# Designing a minibinder for an Enterococcus DUF1617 family protein

The target is a DUF1617 family protein from Enterococcus: MKITLKNYELSAALLFIQEMALKAADSRHRSKFKSSLIEAVKGLQESELELYELYGEKDSEGQLIINEEKTGYEIKAENRHQFYQEMNVLLDEEVVIKSGLYAKNFEKFGQVLANYDGVISGKEADIYDRLMDEFEKQEEKQDVKD

The starting binder is: MKSLIEILLDLSVEYAKSGSAEETIEAFKEKLDEHKEDPDYKFGILFFNRFKESGLFDIVERRRKRQ

Computed backbone of the complex, before any changes:
Amino acid sequence: MKITLKNYELSAALLFIQEMALKAADSRHRSKFKSSLIEAVKGLQESELELYELYGEKDSEGQLIINEEKTGYEIKAENRHQFYQEMNVLLDEEVVIKSGLYAKNFEKFGQVLANYDGVISGKEADIYDRLMDEFEKQEEKQDVKD
Amino acid sequence: MKSLIEILLDLSVEYAKSGSAEETIEAFKEKLDEHKEDPDYKFGILFFNRFKESGLFDIVERRRKRQ
């Protein structure tokens, strides 16, 4: 089972599923999906770090310089336009969240999402809808196998 | 034992419940300072930036101001 998101959707997806209050059995299905989602976040972070290494300020030891707010790394002034242009391209790229051996857990988590009765905000609704669309695509493929 | 990413995720959930953006930002900075020696520290810095830019901080902040 494969769930496709954009890189800029990963943080919202991770926060949303973590905030869901779930029965213990349903939470185990979330945990398997969450593990794969965290791996995708780490992949994004590796790609982000590559952009920072290319365009960022470095100290005398060649290490990236953390900004004062600790919200990222300092970007050389002459590189800021190119950095954000390439970062925006990266964030708009798709990433595939693969179930591997946990296909049943992903399937069950799709059912957990479909039956979720918690109250959600407008921004939470955006990421909920994206996740539901992706899980529903996988259900359609399984139903069509006949 | 929780990884740094999981610790920062837990702080993000706490922010959503508490509704204090300023307190949560300071808690992130403090937690990151506690983990300067962690191999994942560079990723922790990036997690905070990605979470800040996700828009979920902005949603919680707007809810508080509208109340």

All structures and binding changes here are computer predictions, not laboratory measurements.

## Helix 1 and the target's L14 and Q18

Is the binder weaker or stronger with L9P? Weaker, the prediction says. The binder's L9, in helix 1, rests against the target's L14 and Q18, while the proline version has no reliable placement on the target. Proline lacks a backbone NH and probably distorts the helix. The start remains the working design.

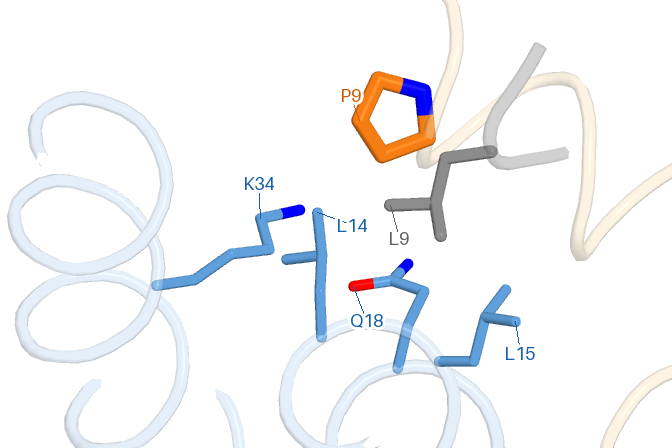
L9P near the target's L14 and Q18, with the old side chain gray, the new one orange and target residues blue. These views use one predicted model apiece and draw its polar contacts as dashes; the text goes by what most predictions agree on, which may be fewer bonds.

Do L9Y and K42D together raise binding? They don't; they are predicted to lower it, again without a dependable bound structure. Tyrosine may be too bulky for the leucine's place. The binder's K42, in helix 3, had a backbone hydrogen bond to the target's Y73, and aspartate reverses its charge. Either replacement could be responsible, and neither is kept.

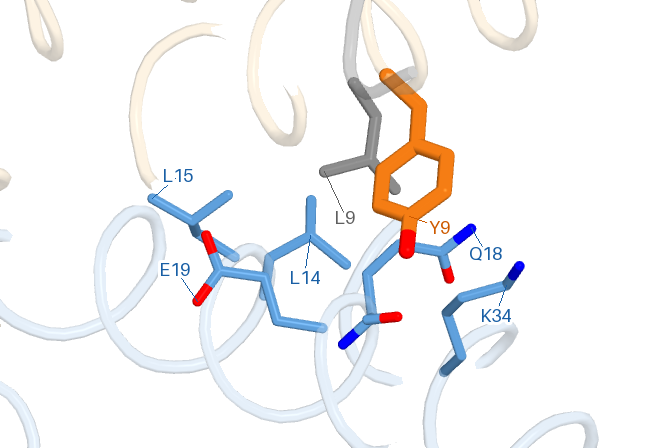
L9Y, laid onto the earlier design's pose, near the target's L14, L15 and Q18.

## Helix 3 and the contacts around it

Suppose A16Y and F43K were present. Would this become a poorer binder? No, a better one in the model. In a binder loop, A16 only grazed the target's E19, whereas Y16 lies against the target's L15 and E19 and hydrogen-bonds to its E124.

In helix 3, K43 preserves the phenylalanine's packing with the target's Q45 and E46 and its backbone hydrogen bond to Q45, and adds a salt bridge to E46. Lysine can do both because it has a greasy stem and a charged tip. The replacements share the credit and enter the working design.

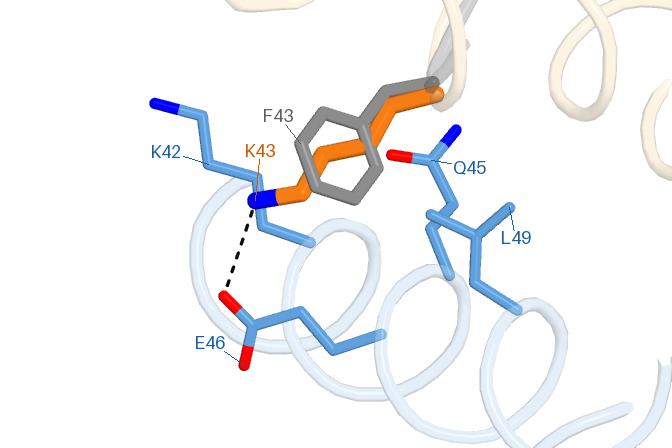
F43K beside the target's Q45 and E46.

Does the variant with L46I and S54L have less affinity than the working design? No, it is predicted to have much more. In helix 3, I46 meets the same target residues as the leucine did: E48, L49, Y52 and Y73. Its different branching may fit them better. The binder's L54 trades the serine's contact with the target's S11 and A12 for a backbone hydrogen bond to its K123.

Elsewhere, the binder's D10 gains a hydrogen bond to the target's Q18, while its Y16 loses the one to the target's E124. These changes don't readily explain so large a gain. Both replacements are carried forward.

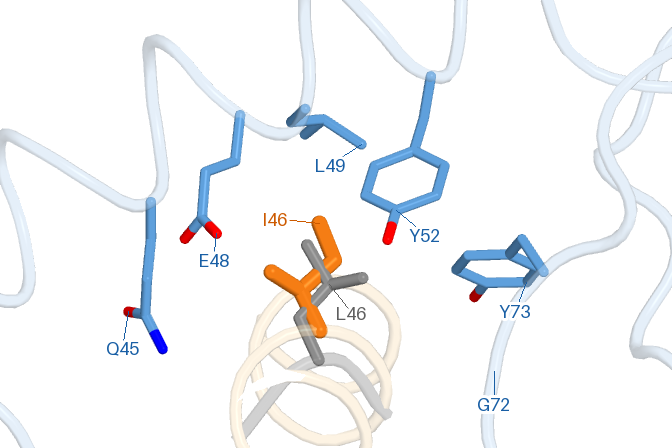
L46I among the target's E48, L49, Y52 and Y73.

Weaker or stronger with I46M and N49G? Much weaker, by prediction. The binder's M46 reaches the target's Q45 but leaves its Y73. One turn along helix 3, N49 had hydrogen-bonded to the target's Y52 and T71 backbone and rested on its G72. Glycine gives all that up and may also loosen the helix. The pair is dropped.

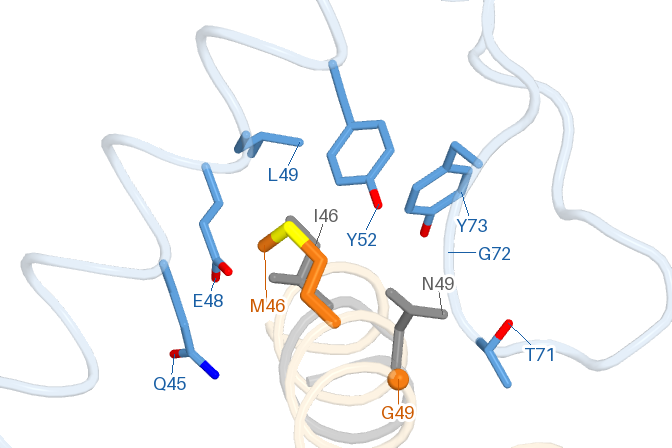
I46M and N49G facing the target's Y52, T71, G72 and Y73.

Do L54G and R63K raise binding? They don't; computed binding is about flat. G54 loses the binder's backbone hydrogen bond to the target's K123. In helix 4, R63 formed salt bridges with the target's E19 and E124, while K63, in a shifted pose, pairs with its D126. The new pairing may compensate, and leucine at 54 appears dispensable in this combination. The working design stays as it is.

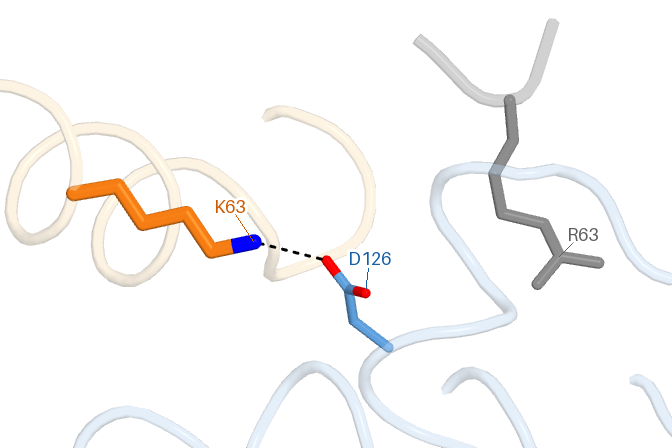
R63K near the target's D126, with the old binder laid onto the new pose.

With N49A and F51L, would the binder be poorer? Yes, far poorer in the model. Alanine cannot make the hydrogen bonds of the binder's N49. Also in helix 3, F51 lay against the target's L15, and the smaller leucine finds no lasting contact. Both losses plausibly matter, so the pair is left behind.

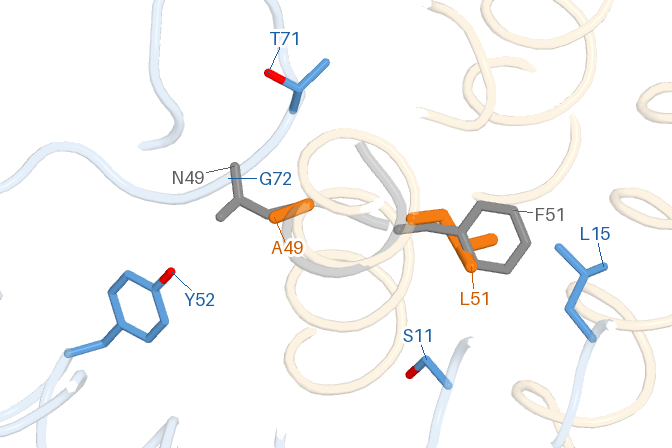
N49A and F51L with the target's L15, Y52, T71 and G72.

Does the R50Y and F51N variant retain less affinity? Yes, much less is predicted, and its position on the target is uncertain. The binder's R50, in helix 3, formed a salt bridge with the target's E48 and leaned on its L91. Tyrosine removes that charge, while asparagine puts a small polar group where a ring met the target's L15. Neither is adopted.

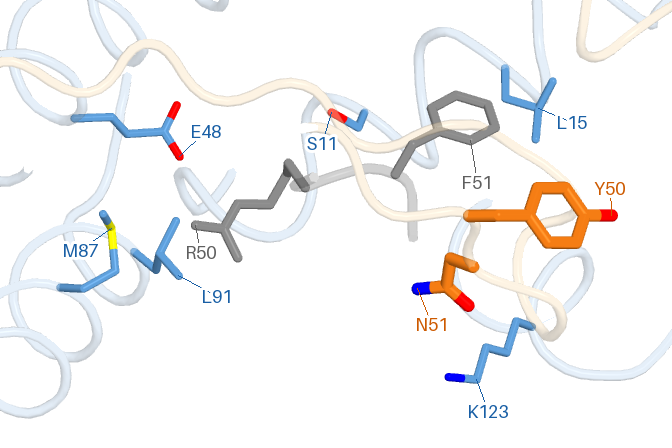
R50Y and F51N, laid onto the earlier design's pose, near the target's L15, E48 and L91.

Is binding weaker or stronger with K52S and R63N? Much weaker, as modelled. The binder's K52, in helix 3, touched the target's T71, and the short serine makes no consistent contact. The binder's N63 still hydrogen-bonds to the target's E19 and E124, but a neutral amide cannot form salt bridges. Lost reach, lost charge or both may be the cause, and the design is set aside.

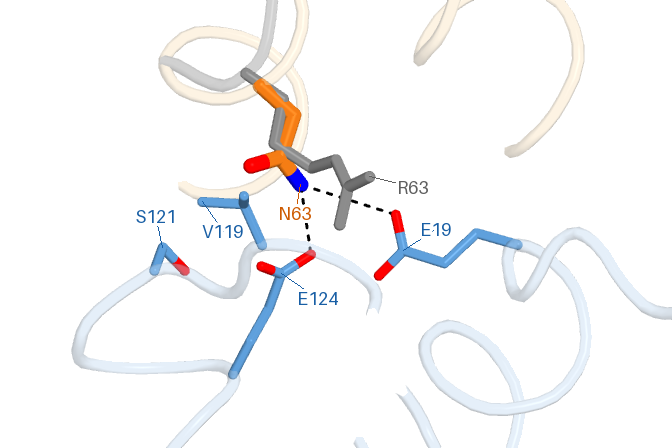
R63N beside the target's E19 and E124.

## The target's L15 to E19 stretch and the acids along helix 3

Does V13T raise binding? It does, according to the prediction. In helix 1, T13 sits against the target's Q18 and E19 just as valine did. Threonine has a similar shape but swaps a methyl for a hydroxyl, which may suit these polar neighbours, although no new hydrogen bond appears there. In helix 4, the binder's V60 now meets the target's L15, and its R66 forms a salt bridge with the target's E124. V13T joins the working design.

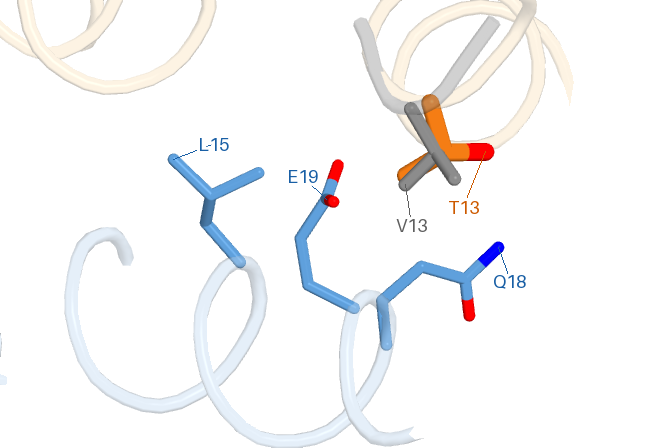
V13T beside the target's L15, Q18 and E19.

Suppose the binder carried K42F and K43T. Would it be poorer? Yes, far poorer by prediction, with no trustworthy bound arrangement. The binder's K42 had lain along the target's L49 and Y73, with a salt bridge to its E53 and a hydrogen bond to its Q63. The binder's K43 paired with the target's E46. Removing both charges from this acidic face probably accounts for the drop. The lysines stay.

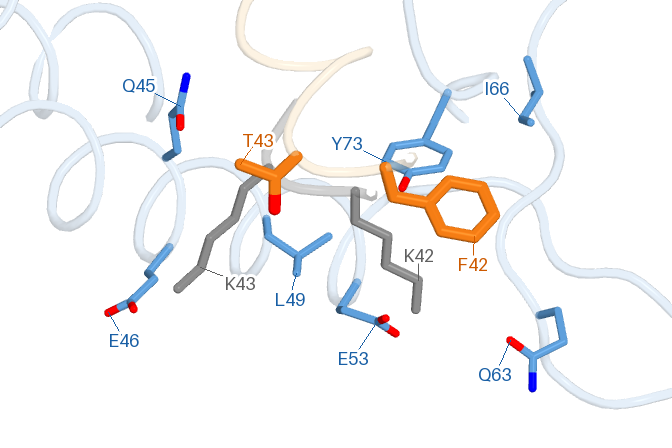
K42F and K43T near the target's E46, L49, E53 and Y73.

Do L9N and R50H leave less affinity than the working design has? Yes, the model gives much less and cannot place the binder reliably. Asparagine is a polar substitute for a leucine that met the target's L14. Histidine is shorter than arginine and mostly uncharged, so it is unlikely to preserve the salt bridge to the target's E48. Their effects can't be separated, and both are discarded.

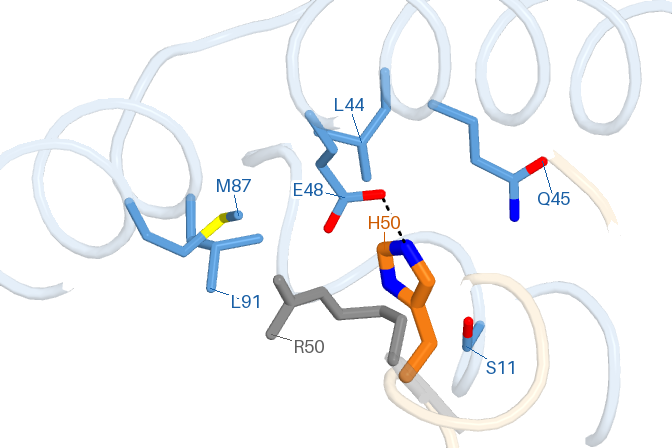
R50H near the target's E48 and L91.

Weaker or stronger with S12L and K29E? Far weaker in the prediction. In helix 1, L12 makes fuller contact with the target's L15 than serine did. In helix 2, however, K29 had hydrogen-bonded to the backbone of the target's E69 and rested on its K70, and glutamate holds neither contact. Repulsion from E69 is a possible cause, though the leucine may also contribute. The pair is not retained.

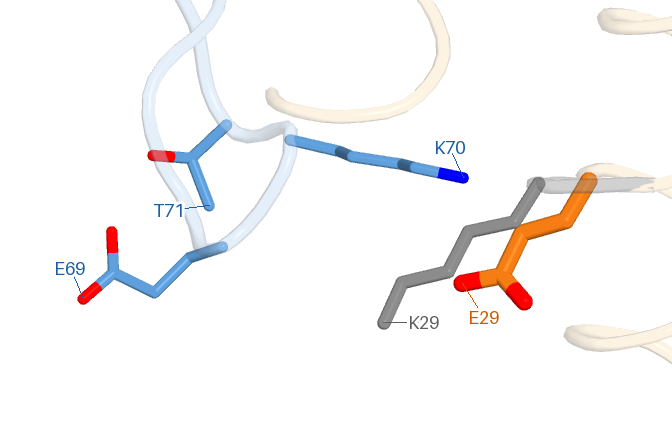
K29E near the target's E69, K70 and T71.

Does V60L raise binding? It doesn't; it is predicted to lower it. In helix 4, L60 keeps the valine's contact with the target's L15 and also reaches its E19. The contacts don't explain the decline, though the larger side chain may crowd the site. Valine stays.

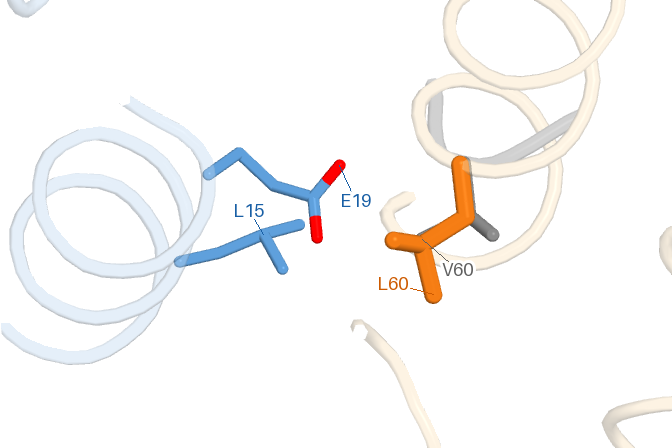
V60L beside the target's L15 and E19.

## Side-chain shape and charge along helices 3 and 4

Would K42F alone make a poorer binder? Yes, a far poorer one in the model, with no dependable placement. This replacement therefore does harm even with the binder's K43 intact. A ring might cover the target's L49 and Y73, but it cannot supply lysine's salt bridge to the target's E53 or hydrogen bond to its Q63. K42 remains in the binder.

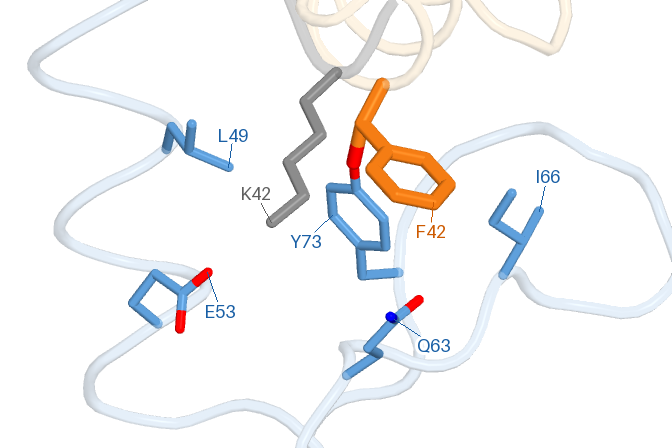
K42F among the target's L49, E53, Q63 and Y73.

Does the variant with L54R and I59V retain less affinity? Yes, much less is expected. The binder's L54 now only brushes the target's Y8 and S11, and arginine settles against Y8. In helix 4, I59 touched the target's K123 and E124, while the shorter valine keeps only K123. Reduced packing or the added charge could be at fault, and neither replacement is taken up.

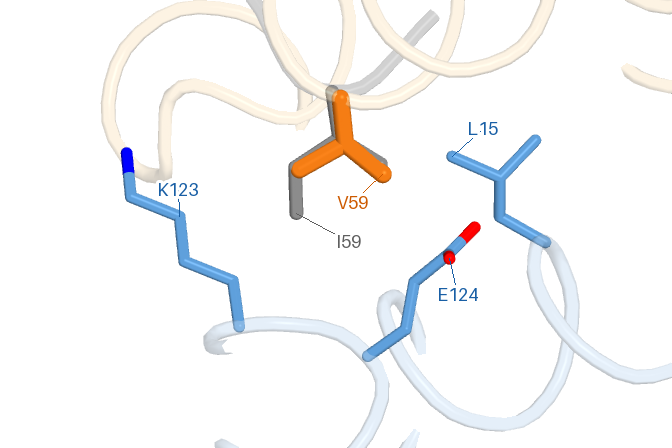
I59V near the target's K123 and E124.

Weaker or stronger with E6D and I46L? Much weaker as computed, and the bound arrangement is uncertain. The binder's E6, in helix 1, lay against the target's I38, which aspartate may be too short to reach. I46L restores the starting leucine against the target's L49, Y52 and Y73. That hints that isoleucine mattered in the earlier gain, but E6D prevents a firm conclusion. Both are dropped.

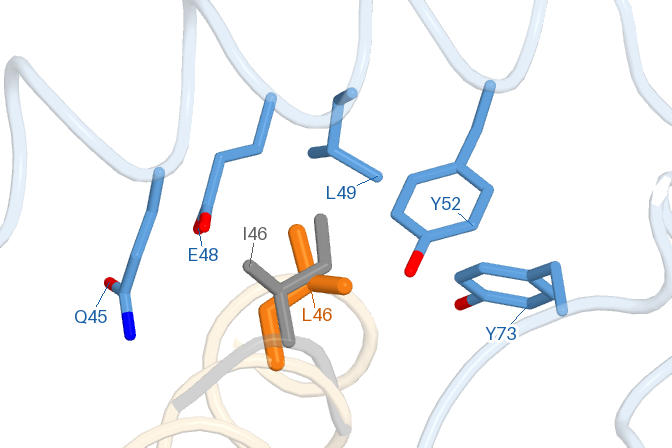
I46L among the target's E48, L49, Y52 and Y73.

Do F48M and R63Q raise binding? They don't; predicted binding falls sharply and the binder shifts. In helix 3, F48 rested on the target's T71, while methionine has no stable partner. The binder's Q63 loses the salt bridges to the target's E19 and E124 and only skims its Y8 and E9. Losing either the ring or the charge could explain this, and the working design is unchanged.

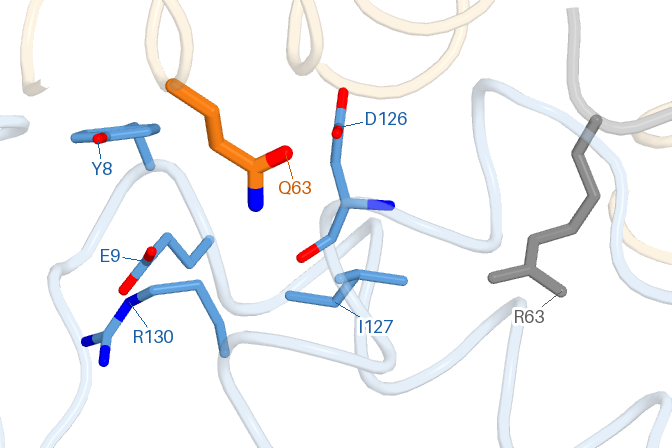
R63Q near the target's Y8 and E9, with the old binder laid onto the new pose.

Suppose F48Y were the only change. Would the binder be poorer? Yes, far poorer by prediction, and it can no longer be placed with confidence. Tyrosine adds just a hydroxyl to the ring that met the target's T71. There may be no room or partner for it, but the contacts don't show why the effect is so large. Phenylalanine stays.

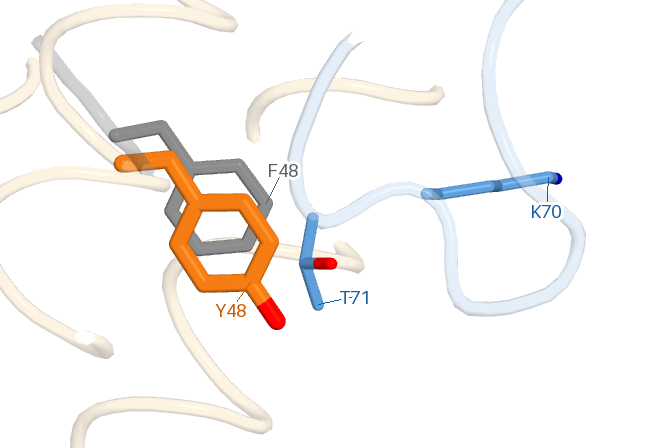
F48Y beside the target's K70 and T71.

## What this target wants from a binder

The best design carries V13T, A16Y, F43K, L46I and S54L, and is predicted to bind far better than the start, with a confidently modelled interface.

Its sequence is: MKSLIEILLDLSTEYYKSGSAEETIEAFKEKLDEHKEDPDYKKGIIFFNRFKELGLFDIVERRRKRQ

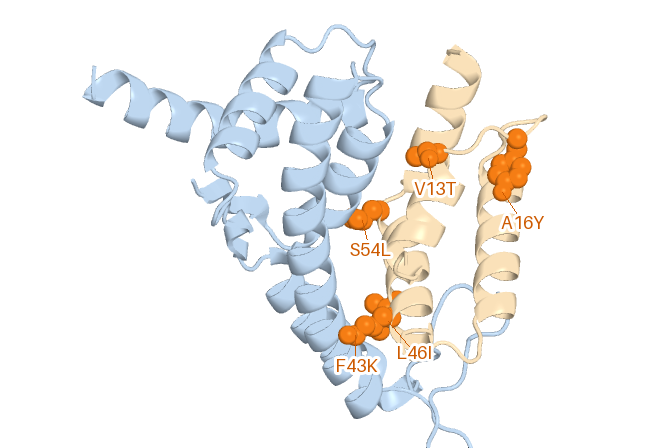
The final complex, with the target pale blue, the binder pale orange and side chains that differ from the start as orange spheres.

The predictions favor a binder whose helix 3 combines close packing with long, positive side chains. Binder positions 42, 43 and 50 suit lysine or arginine facing the target's E53, E46 and E48, respectively. Between them, the binder's I46 sits against the target's L49, Y52 and Y73, and its N49 hydrogen-bonds to the target's Y52 and T71 backbone. Phenylalanine is favored at binder position 48, against the target's T71, and at 51, against its L15.

On the other helices, the predictions favor leucine at binder position 9 by the target's L14, threonine at 13 by its Q18 and E19, and valine at 60 by its L15. A positive charge seems to suit position 63, near the target's acids, and position 29, near its E69.

The clearest things to avoid, each tested alone, are proline at binder position 9, phenylalanine at 42, tyrosine at 48 and leucine at 60. Paired replacements give less certain evidence, but their predictions argue against removing the positive charges or the hydrogen bonds of the binder's N49.